The starting design is a nanobody (VHH) directed at a helix-turn-helix domain-containing protein from Moraxella.

Target sequence: MVFNAIMRIIMQAMQILRKLKAEYGINPTQVAKRTGITQSTVQRIYTGQTKDCRSSNYHKIKDLYEQTKTPSGN

Starting design: EVQLQASGGGLVQAGGSLRLSCAASGRTFNILIMAWFRQAPGKEREFVTAILWKTGITSYTDSVKGRFTISRDNAKNTVYLEMNSLKPEDTAVYYCATITLDSDLFRDSEKGYNYWGQGTQVTVSS

In silico complex, binder last:
Amino acid sequence: MVFNAIMRIIMQAMQILRKLKAEYGINPTQVAKRTGITQSTVQRIYTGQTKDCRSSNYHKIKDLYEQTKTPSGN
Amino acid sequence: EVQLQASGGGLVQAGGSLRLSCAASGRTFNILIMAWFRQAPGKEREFVTAILWKTGITSYTDSVKGRFTISRDNAKNTVYLEMNSLKPEDTAVYYCATITLDSDLFRDSEKGYNYWGQGTQVTVSS
Repeated sequence: MVFNAIMRIIMQAMQILRKLKAEYGINPTQVAKRTGITQSTVQRIYTGQTKDCRSSNYHKIKDLYEQTKTPSGN
Repeated sequence: EVQLQASGGGLVQAGGSLRLSCAASGRTFNILIMAWFRQAPGKEREFVTAILWKTGITSYTDSVKGRFTISRDNAKNTVYLEMNSLKPEDTAVYYCATITLDSDLFRDSEKGYNYWGQGTQVTVSS
């Protein structure tokens, strides 16, 4: 699939948030606390209700997931 | 457990217009993206357009920009593809597909779509 850059980053962030909750029990509120992103922003990404996702927020969410997945070698 | 029903295909002269519909049923609350793909004879299936279900953000392949418009009616769980200025090159079977909460969203291919409708034939005569 060939998404434009905005749609791709939103979808990737949404997917990571779902994996954090489903695989590790880390819900959007806990993601917000651990990343410093506002809870409302994380919740909007999680539910697919955001029109944009800043690259910095994406990277914070991705970094949390990678750290959670491989805590000794991220 | 999402079912998709595509309709609205047909035969039209070059320069003409068609409107395709894709009605979703089942667990439609889980839908994240609705998209249209097409497959011409002897070619691989290709992405045409997609809409992010809850916000209306759209993406289009370059060859259809300015001619095709995707839209949604959330009350009817339906997306539409308005196709204008049709060319013989648009001749294909058109498929609607969805990405839901269970899909692998990191795939840059049709493999990220977990439910597919049956196709509807669009034929554009010269």

Residues are numbered sequentially along each chain, not by an antibody scheme. All structures and binding effects here are predictions and may be mistaken.

The binder sits against the target's N-terminal tail, the helix that follows and a loop around Gln49. Its Leu32 and Ile33 (CDR1) and Leu52 and Ile57 (CDR2) cover a nonpolar patch formed by target Phe3, Met7, Ile10, Met11 and Met14. CDR2 also reaches the loop and hydrogen-bonds to target Asn4, while CDR3 gathers around target Gln15. Each step modifies the incumbent, the best design so far.

## Step 1: Ile57

Serine goes in place of Ile57, a CDR2 residue resting on target Met7 and Lys51. The variant underperforms in silico and is dropped. It has no reliable pose, but a small polar side chain probably cannot cover the methionine and the lysine's aliphatic stem.

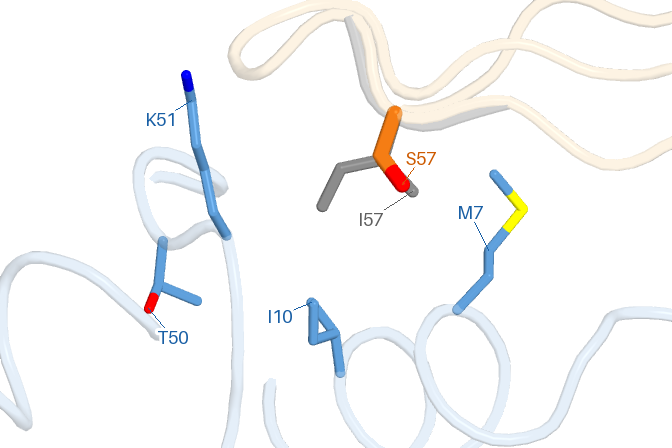
Serine (orange) in place of Ile57 (gray), laid onto the earlier pose, with target Met7, Ile10, Thr50 and Lys51 in blue. In every panel, a dashed line is a polar contact in that particular model; some don't hold up in repeat predictions, and the text doesn't count them.

## Step 2: Asp108

This step puts tyrosine in place of Asp108, which touches target Met1 from CDR3. Predicted affinity is essentially unchanged, and the incumbent stays. The tyrosine lies against target Phe3, Met11 and Gln12 and hydrogen-bonds to Gln12, while binder Ser59 leaves target Met7. The added contacts do not translate into an advantage.

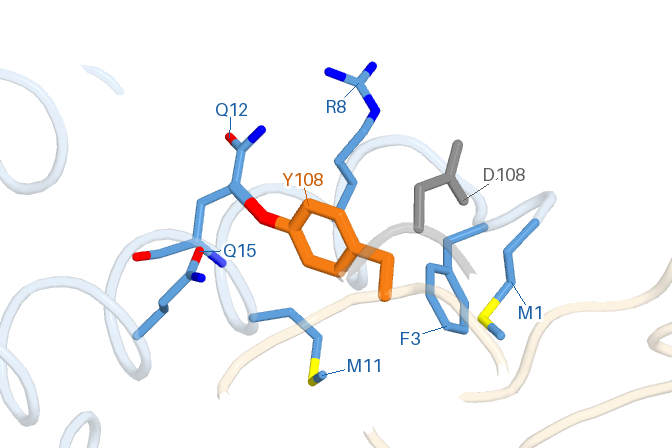
Tyrosine in place of Asp108 near target Met1, Phe3, Met11 and Gln12, with the old binder laid onto the new pose.

## Step 3: Ile33 and Ser103

Two substitutions come together: asparagine in place of Ile33, which contacts target Phe3, Met7 and Met11, and valine in place of Ser103, whose backbone hydrogen-bonds to target Gln15. The pair is predicted to impair binding and is discarded. No dependable pose emerges. An amide would suit that nonpolar patch poorly, though either change could be responsible.

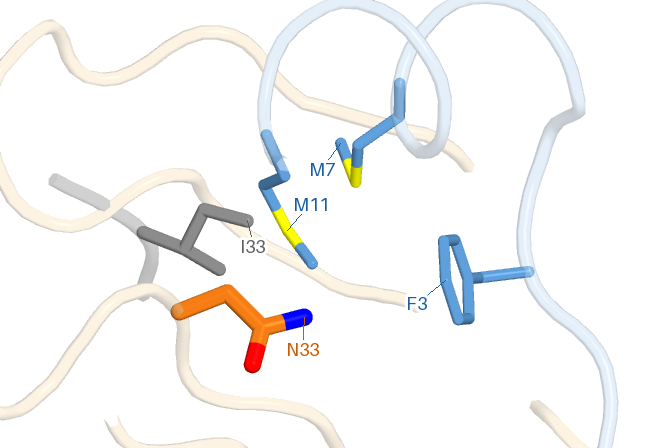
Asparagine in place of Ile33, with target Phe3, Met7 and Met11.

## Step 4: Leu32 and Thr55

Here valine goes in place of Leu32, which leans on target Met14, and serine in place of Thr55, which meets target Gln49, Thr50 and Lys51. The modelled interaction gets stronger, and this design becomes the incumbent.

Val32 still touches Met14, Ser55 keeps only Gln49, and binder Lys54 loses its hydrogen bond to the backbone of target Thr47. The contacts do not explain the gain. Smaller side chains may let the loops settle more comfortably, but neither substitution can be credited alone.

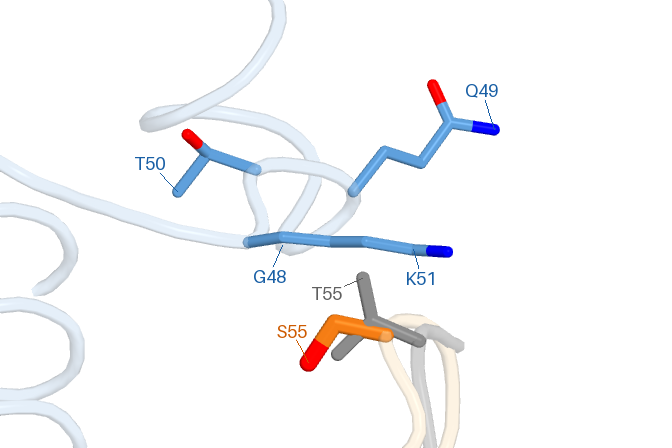
Serine in place of Thr55, beside target Gly48, Gln49, Thr50 and Lys51.

## Step 5: Ile33

Next is tyrosine in place of Ile33, which in the incumbent rests on target Met11. This is expected to reduce affinity sharply and is rejected. The pose is uncertain, but the site may be too tight for a rigid ring and too nonpolar for its hydroxyl.

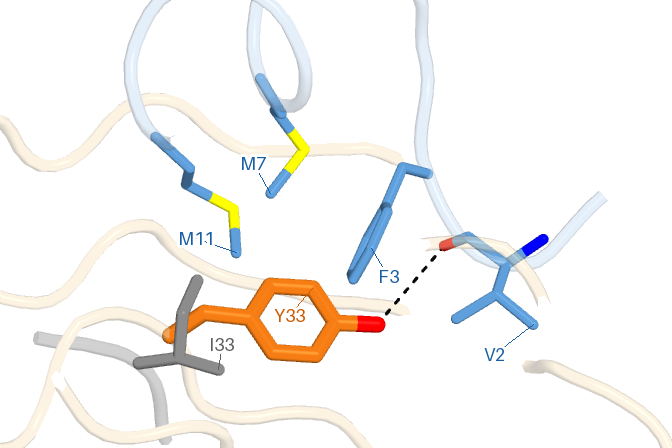
Tyrosine in place of Ile33, with target Val2, Phe3, Met7 and Met11.

## Step 6: Ser59

Ser59, in CDR2, now hydrogen-bonds to the backbone of target Val2. With glycine in its place, the design scores below the incumbent in silico and is set aside. Gly59 only grazes target Met7, binder Phe47 leaves target Val2, and binder Asp108 leaves target Met1. Removing the hydrogen bond seems to loosen the target's tail.

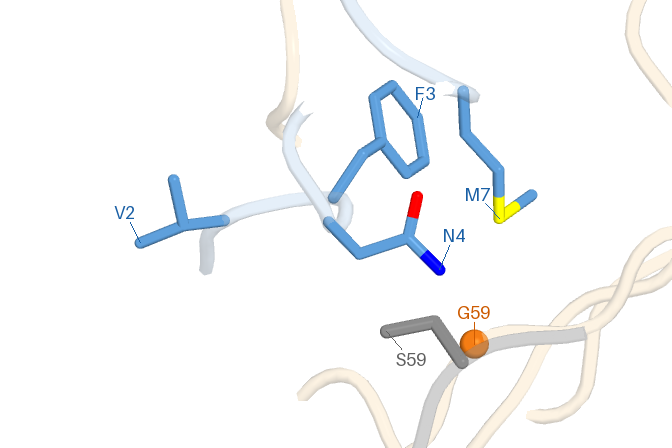
Glycine in place of Ser59, with target Val2, Phe3, Asn4 and Met7.

## Step 7: Leu52

Valine goes in place of Leu52, the CDR2 residue lying on target Met7 and Ile10. The modelled interaction gets weaker, so leucine stays. There is no trustworthy pose to inspect, but valine is just as nonpolar in character and shorter, which suggests that reach matters here.

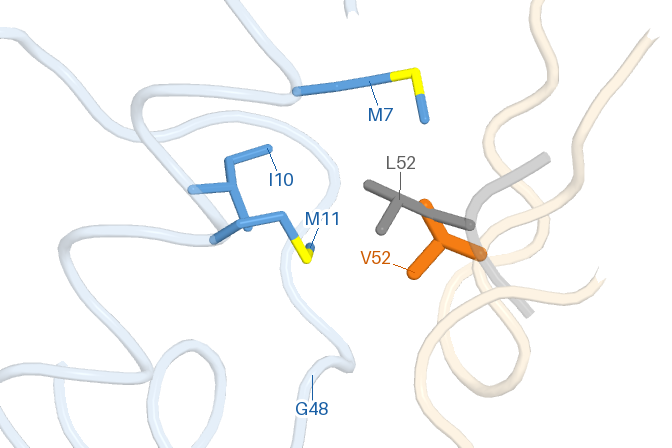
Valine in place of Leu52, with target Met7, Ile10 and Met11.

## Step 8: Phe106 and Tyr113

Both substitutions fall in CDR3. Tyrosine goes in place of Phe106, which lies along target Gln12, Gln15 and Ile16 and bonds to Gln15 through its backbone. Glutamine goes in place of Tyr113, which only brushes target Phe3.

The variant underperforms badly in silico and is dropped, with no settled pose. The added hydroxyl may fit poorly against the helix, or losing the ring at 113 may unsettle CDR3; this step cannot distinguish the two.

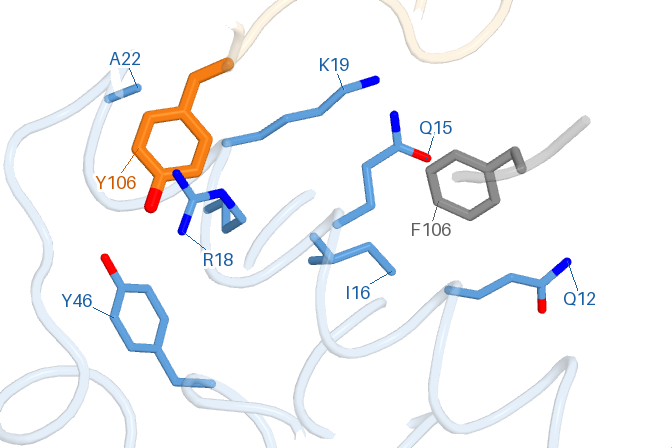
Tyrosine in place of Phe106, laid onto the earlier pose, near target Gln12, Gln15 and Ile16.

## Step 9: Leu52

This time proline goes in place of Leu52, over target Met7 and Ile10. It is predicted to impair binding severely and is not kept. The pose is unresolved, but proline has little reach, and its constrained backbone may also distort CDR2.

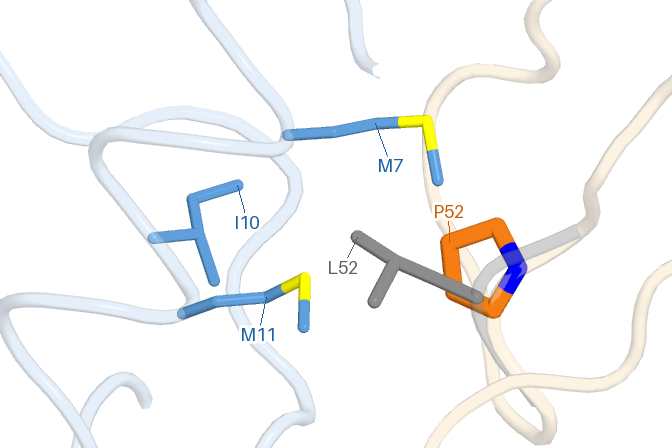
Proline in place of Leu52, laid onto the earlier pose, with target Met7, Ile10 and Met11.

## Step 10: Ser59

The substitution is valine in place of Ser59, the partner of the target's Val2 backbone. It is expected to reduce affinity, and the incumbent stands. Val59 touches target Met7 and binder Ile33 gains target Phe3, but the Val2 bond disappears, as does the one from binder Thr58 to target Asn4. Nonpolar contact apparently cannot replace these polar links.

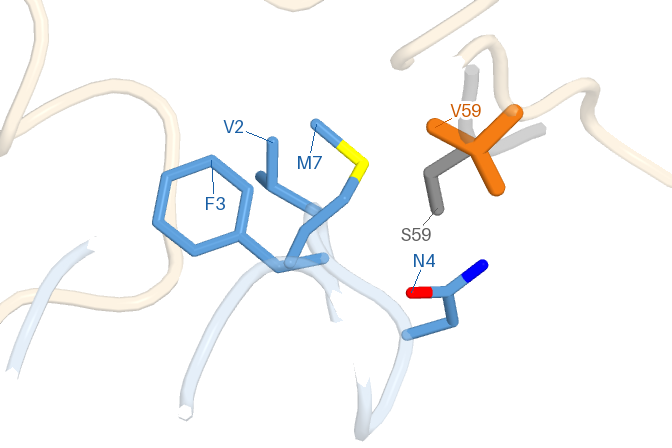
Valine in place of Ser59, with target Val2, Phe3, Asn4 and Met7.

## Step 11: Ser55

Tyrosine goes in place of Ser55, which sits against target Gln49. The variant scores far below the incumbent in silico and is discarded. It cannot be placed with confidence, but since both threonine and serine are accommodated here, a large ring probably crowds the target's loop.

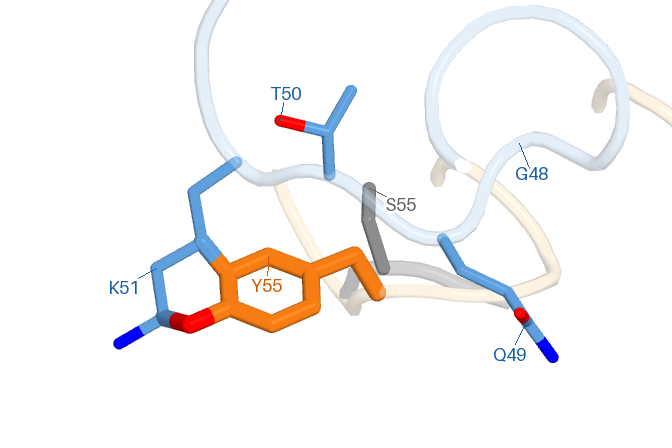
Tyrosine in place of Ser55, beside target Gly48, Gln49, Thr50 and Lys51.

## Step 12: Thr58

This step tries serine in place of Thr58, whose backbone hydrogen-bonds to target Asn4. The modelled interaction holds level, and threonine is retained. The bond survives, although binder Asp108 loses touch with target Met1. A main-chain contact plausibly has little need of threonine's methyl group.

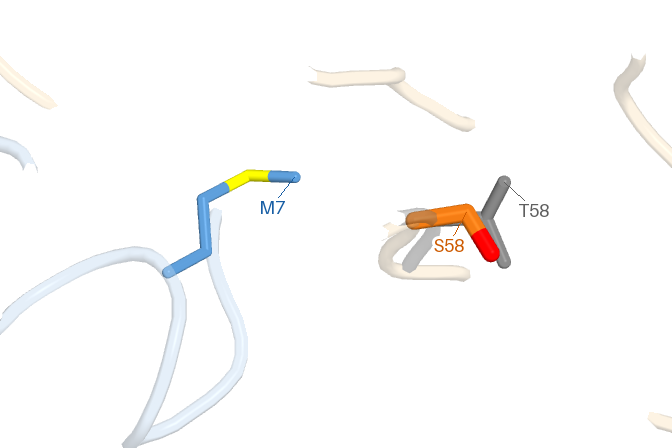
Serine in place of Thr58, with target Met7.

## Step 13: Ile51

Glutamine goes in place of Ile51, a CDR2 residue with no lasting target contact. Predicted binding is about the same, so the incumbent remains. Gln51 also stays out of the interface, which probably explains the tolerance, though binder Ile33 picks up target Phe3.

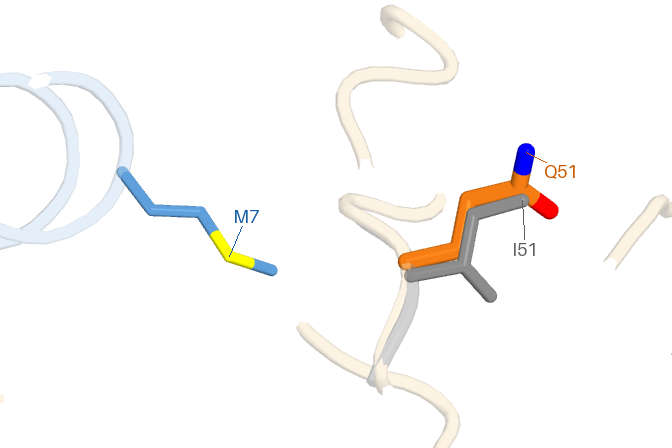
Glutamine in place of Ile51, with target Met7.

## Step 14: Ser59 and Leu101

The step pairs tyrosine in place of Ser59, bonded to the target's Val2 backbone, with glutamate in place of Leu101, which rests on target Arg18 from CDR3. The modelled interaction gets much weaker, and both are dropped. No convincing pose is found. Tyrosine may be too large beside the tail, but the glutamate could also be at fault, despite the nearby positive charge.

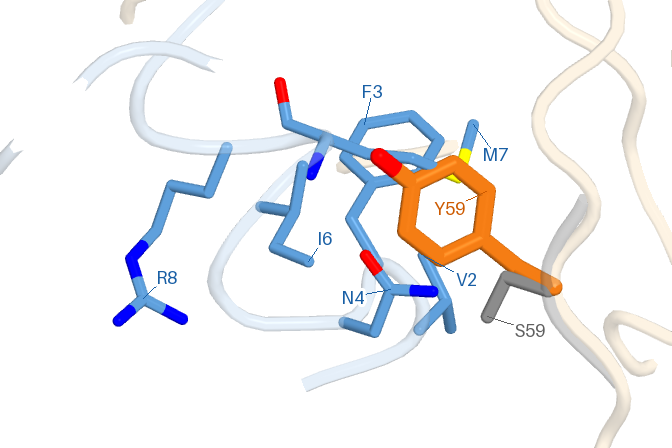
Tyrosine in place of Ser59, laid onto the earlier pose, near target Val2, Phe3, Asn4 and Met7.

## Step 15: Leu101 and Asp108

Tryptophan goes in place of Leu101, next to target Arg18, and phenylalanine in place of Asp108, which now touches target Met1 and Phe3 and hydrogen-bonds to the Val2 backbone. The variant ties with the incumbent in silico and is not adopted.

Trp101 reaches target Met14 and Tyr46, its backbone bonding to Arg18, and Phe108 covers target Phe3, Met11 and Gln12. Binder Ala50 and Ser103 gain contacts too. However, binder Leu105 no longer packs against target Met11 and Gln15, and binder Phe106 leaves target Gln12, so gains and losses may cancel.

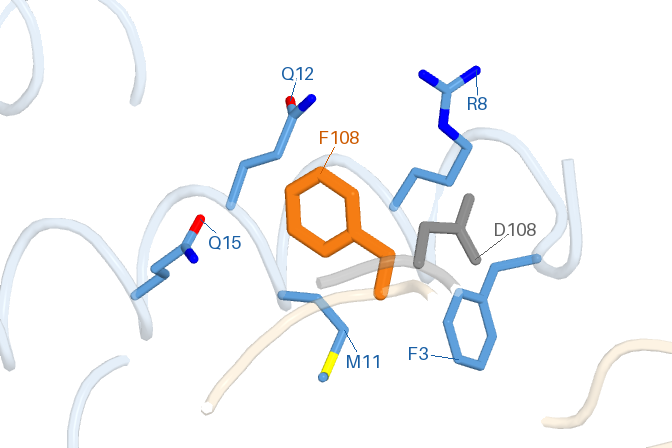
Phenylalanine in place of Asp108 near target Phe3, Met11 and Gln12, with the old binder laid onto the new pose.

## Step 16: Ser59

Now asparagine goes in place of Ser59, at the hydrogen bond to the target's Val2 backbone. It is expected to enhance affinity, and the variant becomes the incumbent. Asn59 keeps that bond and also rests against target Asn4, while binder Ile33 gains target Phe3 and binder Tyr113 gains target Val2. The amide seems to supply the polar group that glycine and valine lack, with more reach than serine and far less bulk than tyrosine.

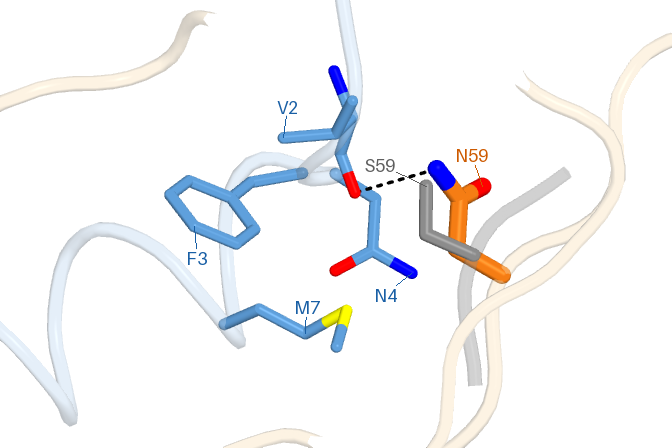
Asparagine in place of Ser59, with target Val2, Phe3, Asn4 and Met7.

## Step 17: Leu52

Methionine goes in place of Leu52, against target Met7 and Ile10. The variant outperforms the incumbent by a wide margin in silico and replaces it. Met52 touches the same residues, so the contacts alone do not account for the gain. A longer, flexible side chain may fit the helix surface more closely, consistent with the poorer results for valine and proline.

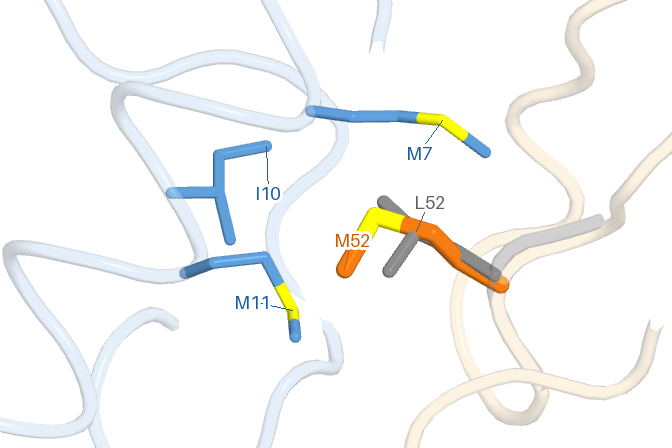
Methionine in place of Leu52, with target Met7, Ile10 and Met11.

## Step 18: Val32 and Leu101

Leucine returns in place of Val32, which touches target Met11 and Met14, and arginine goes in place of Leu101, beside target Arg18. Predicted affinity hardly moves, and the incumbent is kept.

Leu32 touches only Met14. Arg101 bonds to Arg18 through its own backbone and to the backbone of target Tyr46. Binder Lys54 regains target Thr47 and touches Gly48, and binder Ile33 reaches target Met7. These gains may be offset as binder Ile99 and Leu105 leave target Met11 and binder Phe106 leaves target Gln12.

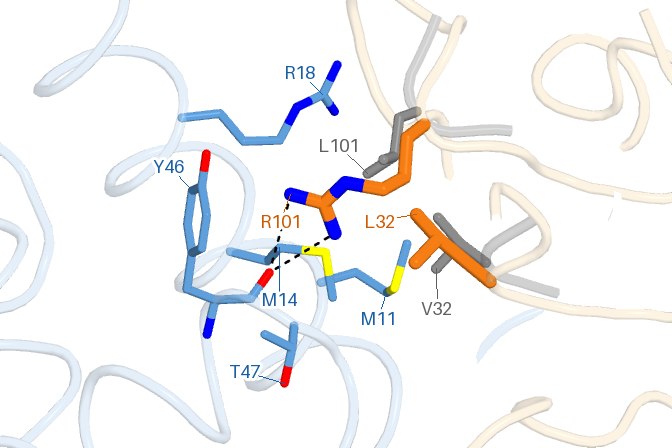
Arginine in place of Leu101 and leucine in place of Val32, with target Met11, Met14, Arg18, Tyr46 and Thr47.

## The resulting design

The best design overall comes from step 17 and carries Val32, Met52, Ser55 and Asn59. It scores far above the starting design in silico, with a confidently predicted interface.

Final sequence: EVQLQASGGGLVQAGGSLRLSCAASGRTFNIVIMAWFRQAPGKEREFVTAIMWKSGITNYTDSVKGRFTISRDNAKNTVYLEMNSLKPEDTAVYYCATITLDSDLFRDSEKGYNYWGQGTQVTVSS

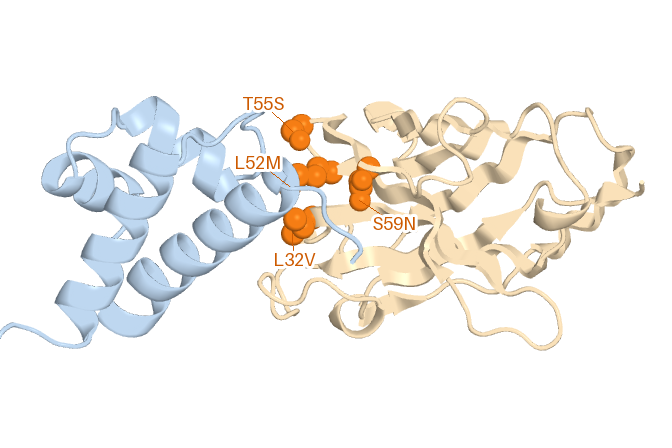
The whole final complex, with the target in pale blue, the binder in pale orange and side chains that differ from the start as orange spheres.

## What this target wants

The predictions favor closely fitted nonpolar side chains over the target's N-terminal helix. The clearest preference is a long, flexible methionine at binder position 52, against target Met7 and Ile10. Isoleucine suits position 33, by target Phe3 and Met11, and position 57, by target Ile6 and Lys51. Binder Leu105 and Phe106 cover the helix from Met11 to Ile16 and are best left alone, although neither is varied in isolation.

At the target's tail, the models favor a modest polar side chain at binder position 59, preferably asparagine, bonding to the Val2 backbone alongside the main-chain link from binder Thr58 to target Asn4. Binder Asp108 also holds the tail and forms a salt bridge with target Arg8 in the final model, though aromatic replacements fare about as well in earlier designs. The smaller Val32 and Ser55 are favored as a pair.

The predictions argue against tyrosine at binder positions 33 and 55, valine or proline at 52, serine at 57, and glycine or valine at 59. Positions 51, 58, 101 and 108 tolerate some change without a computed gain, and new CDR3 contacts tend to come at the expense of existing ones.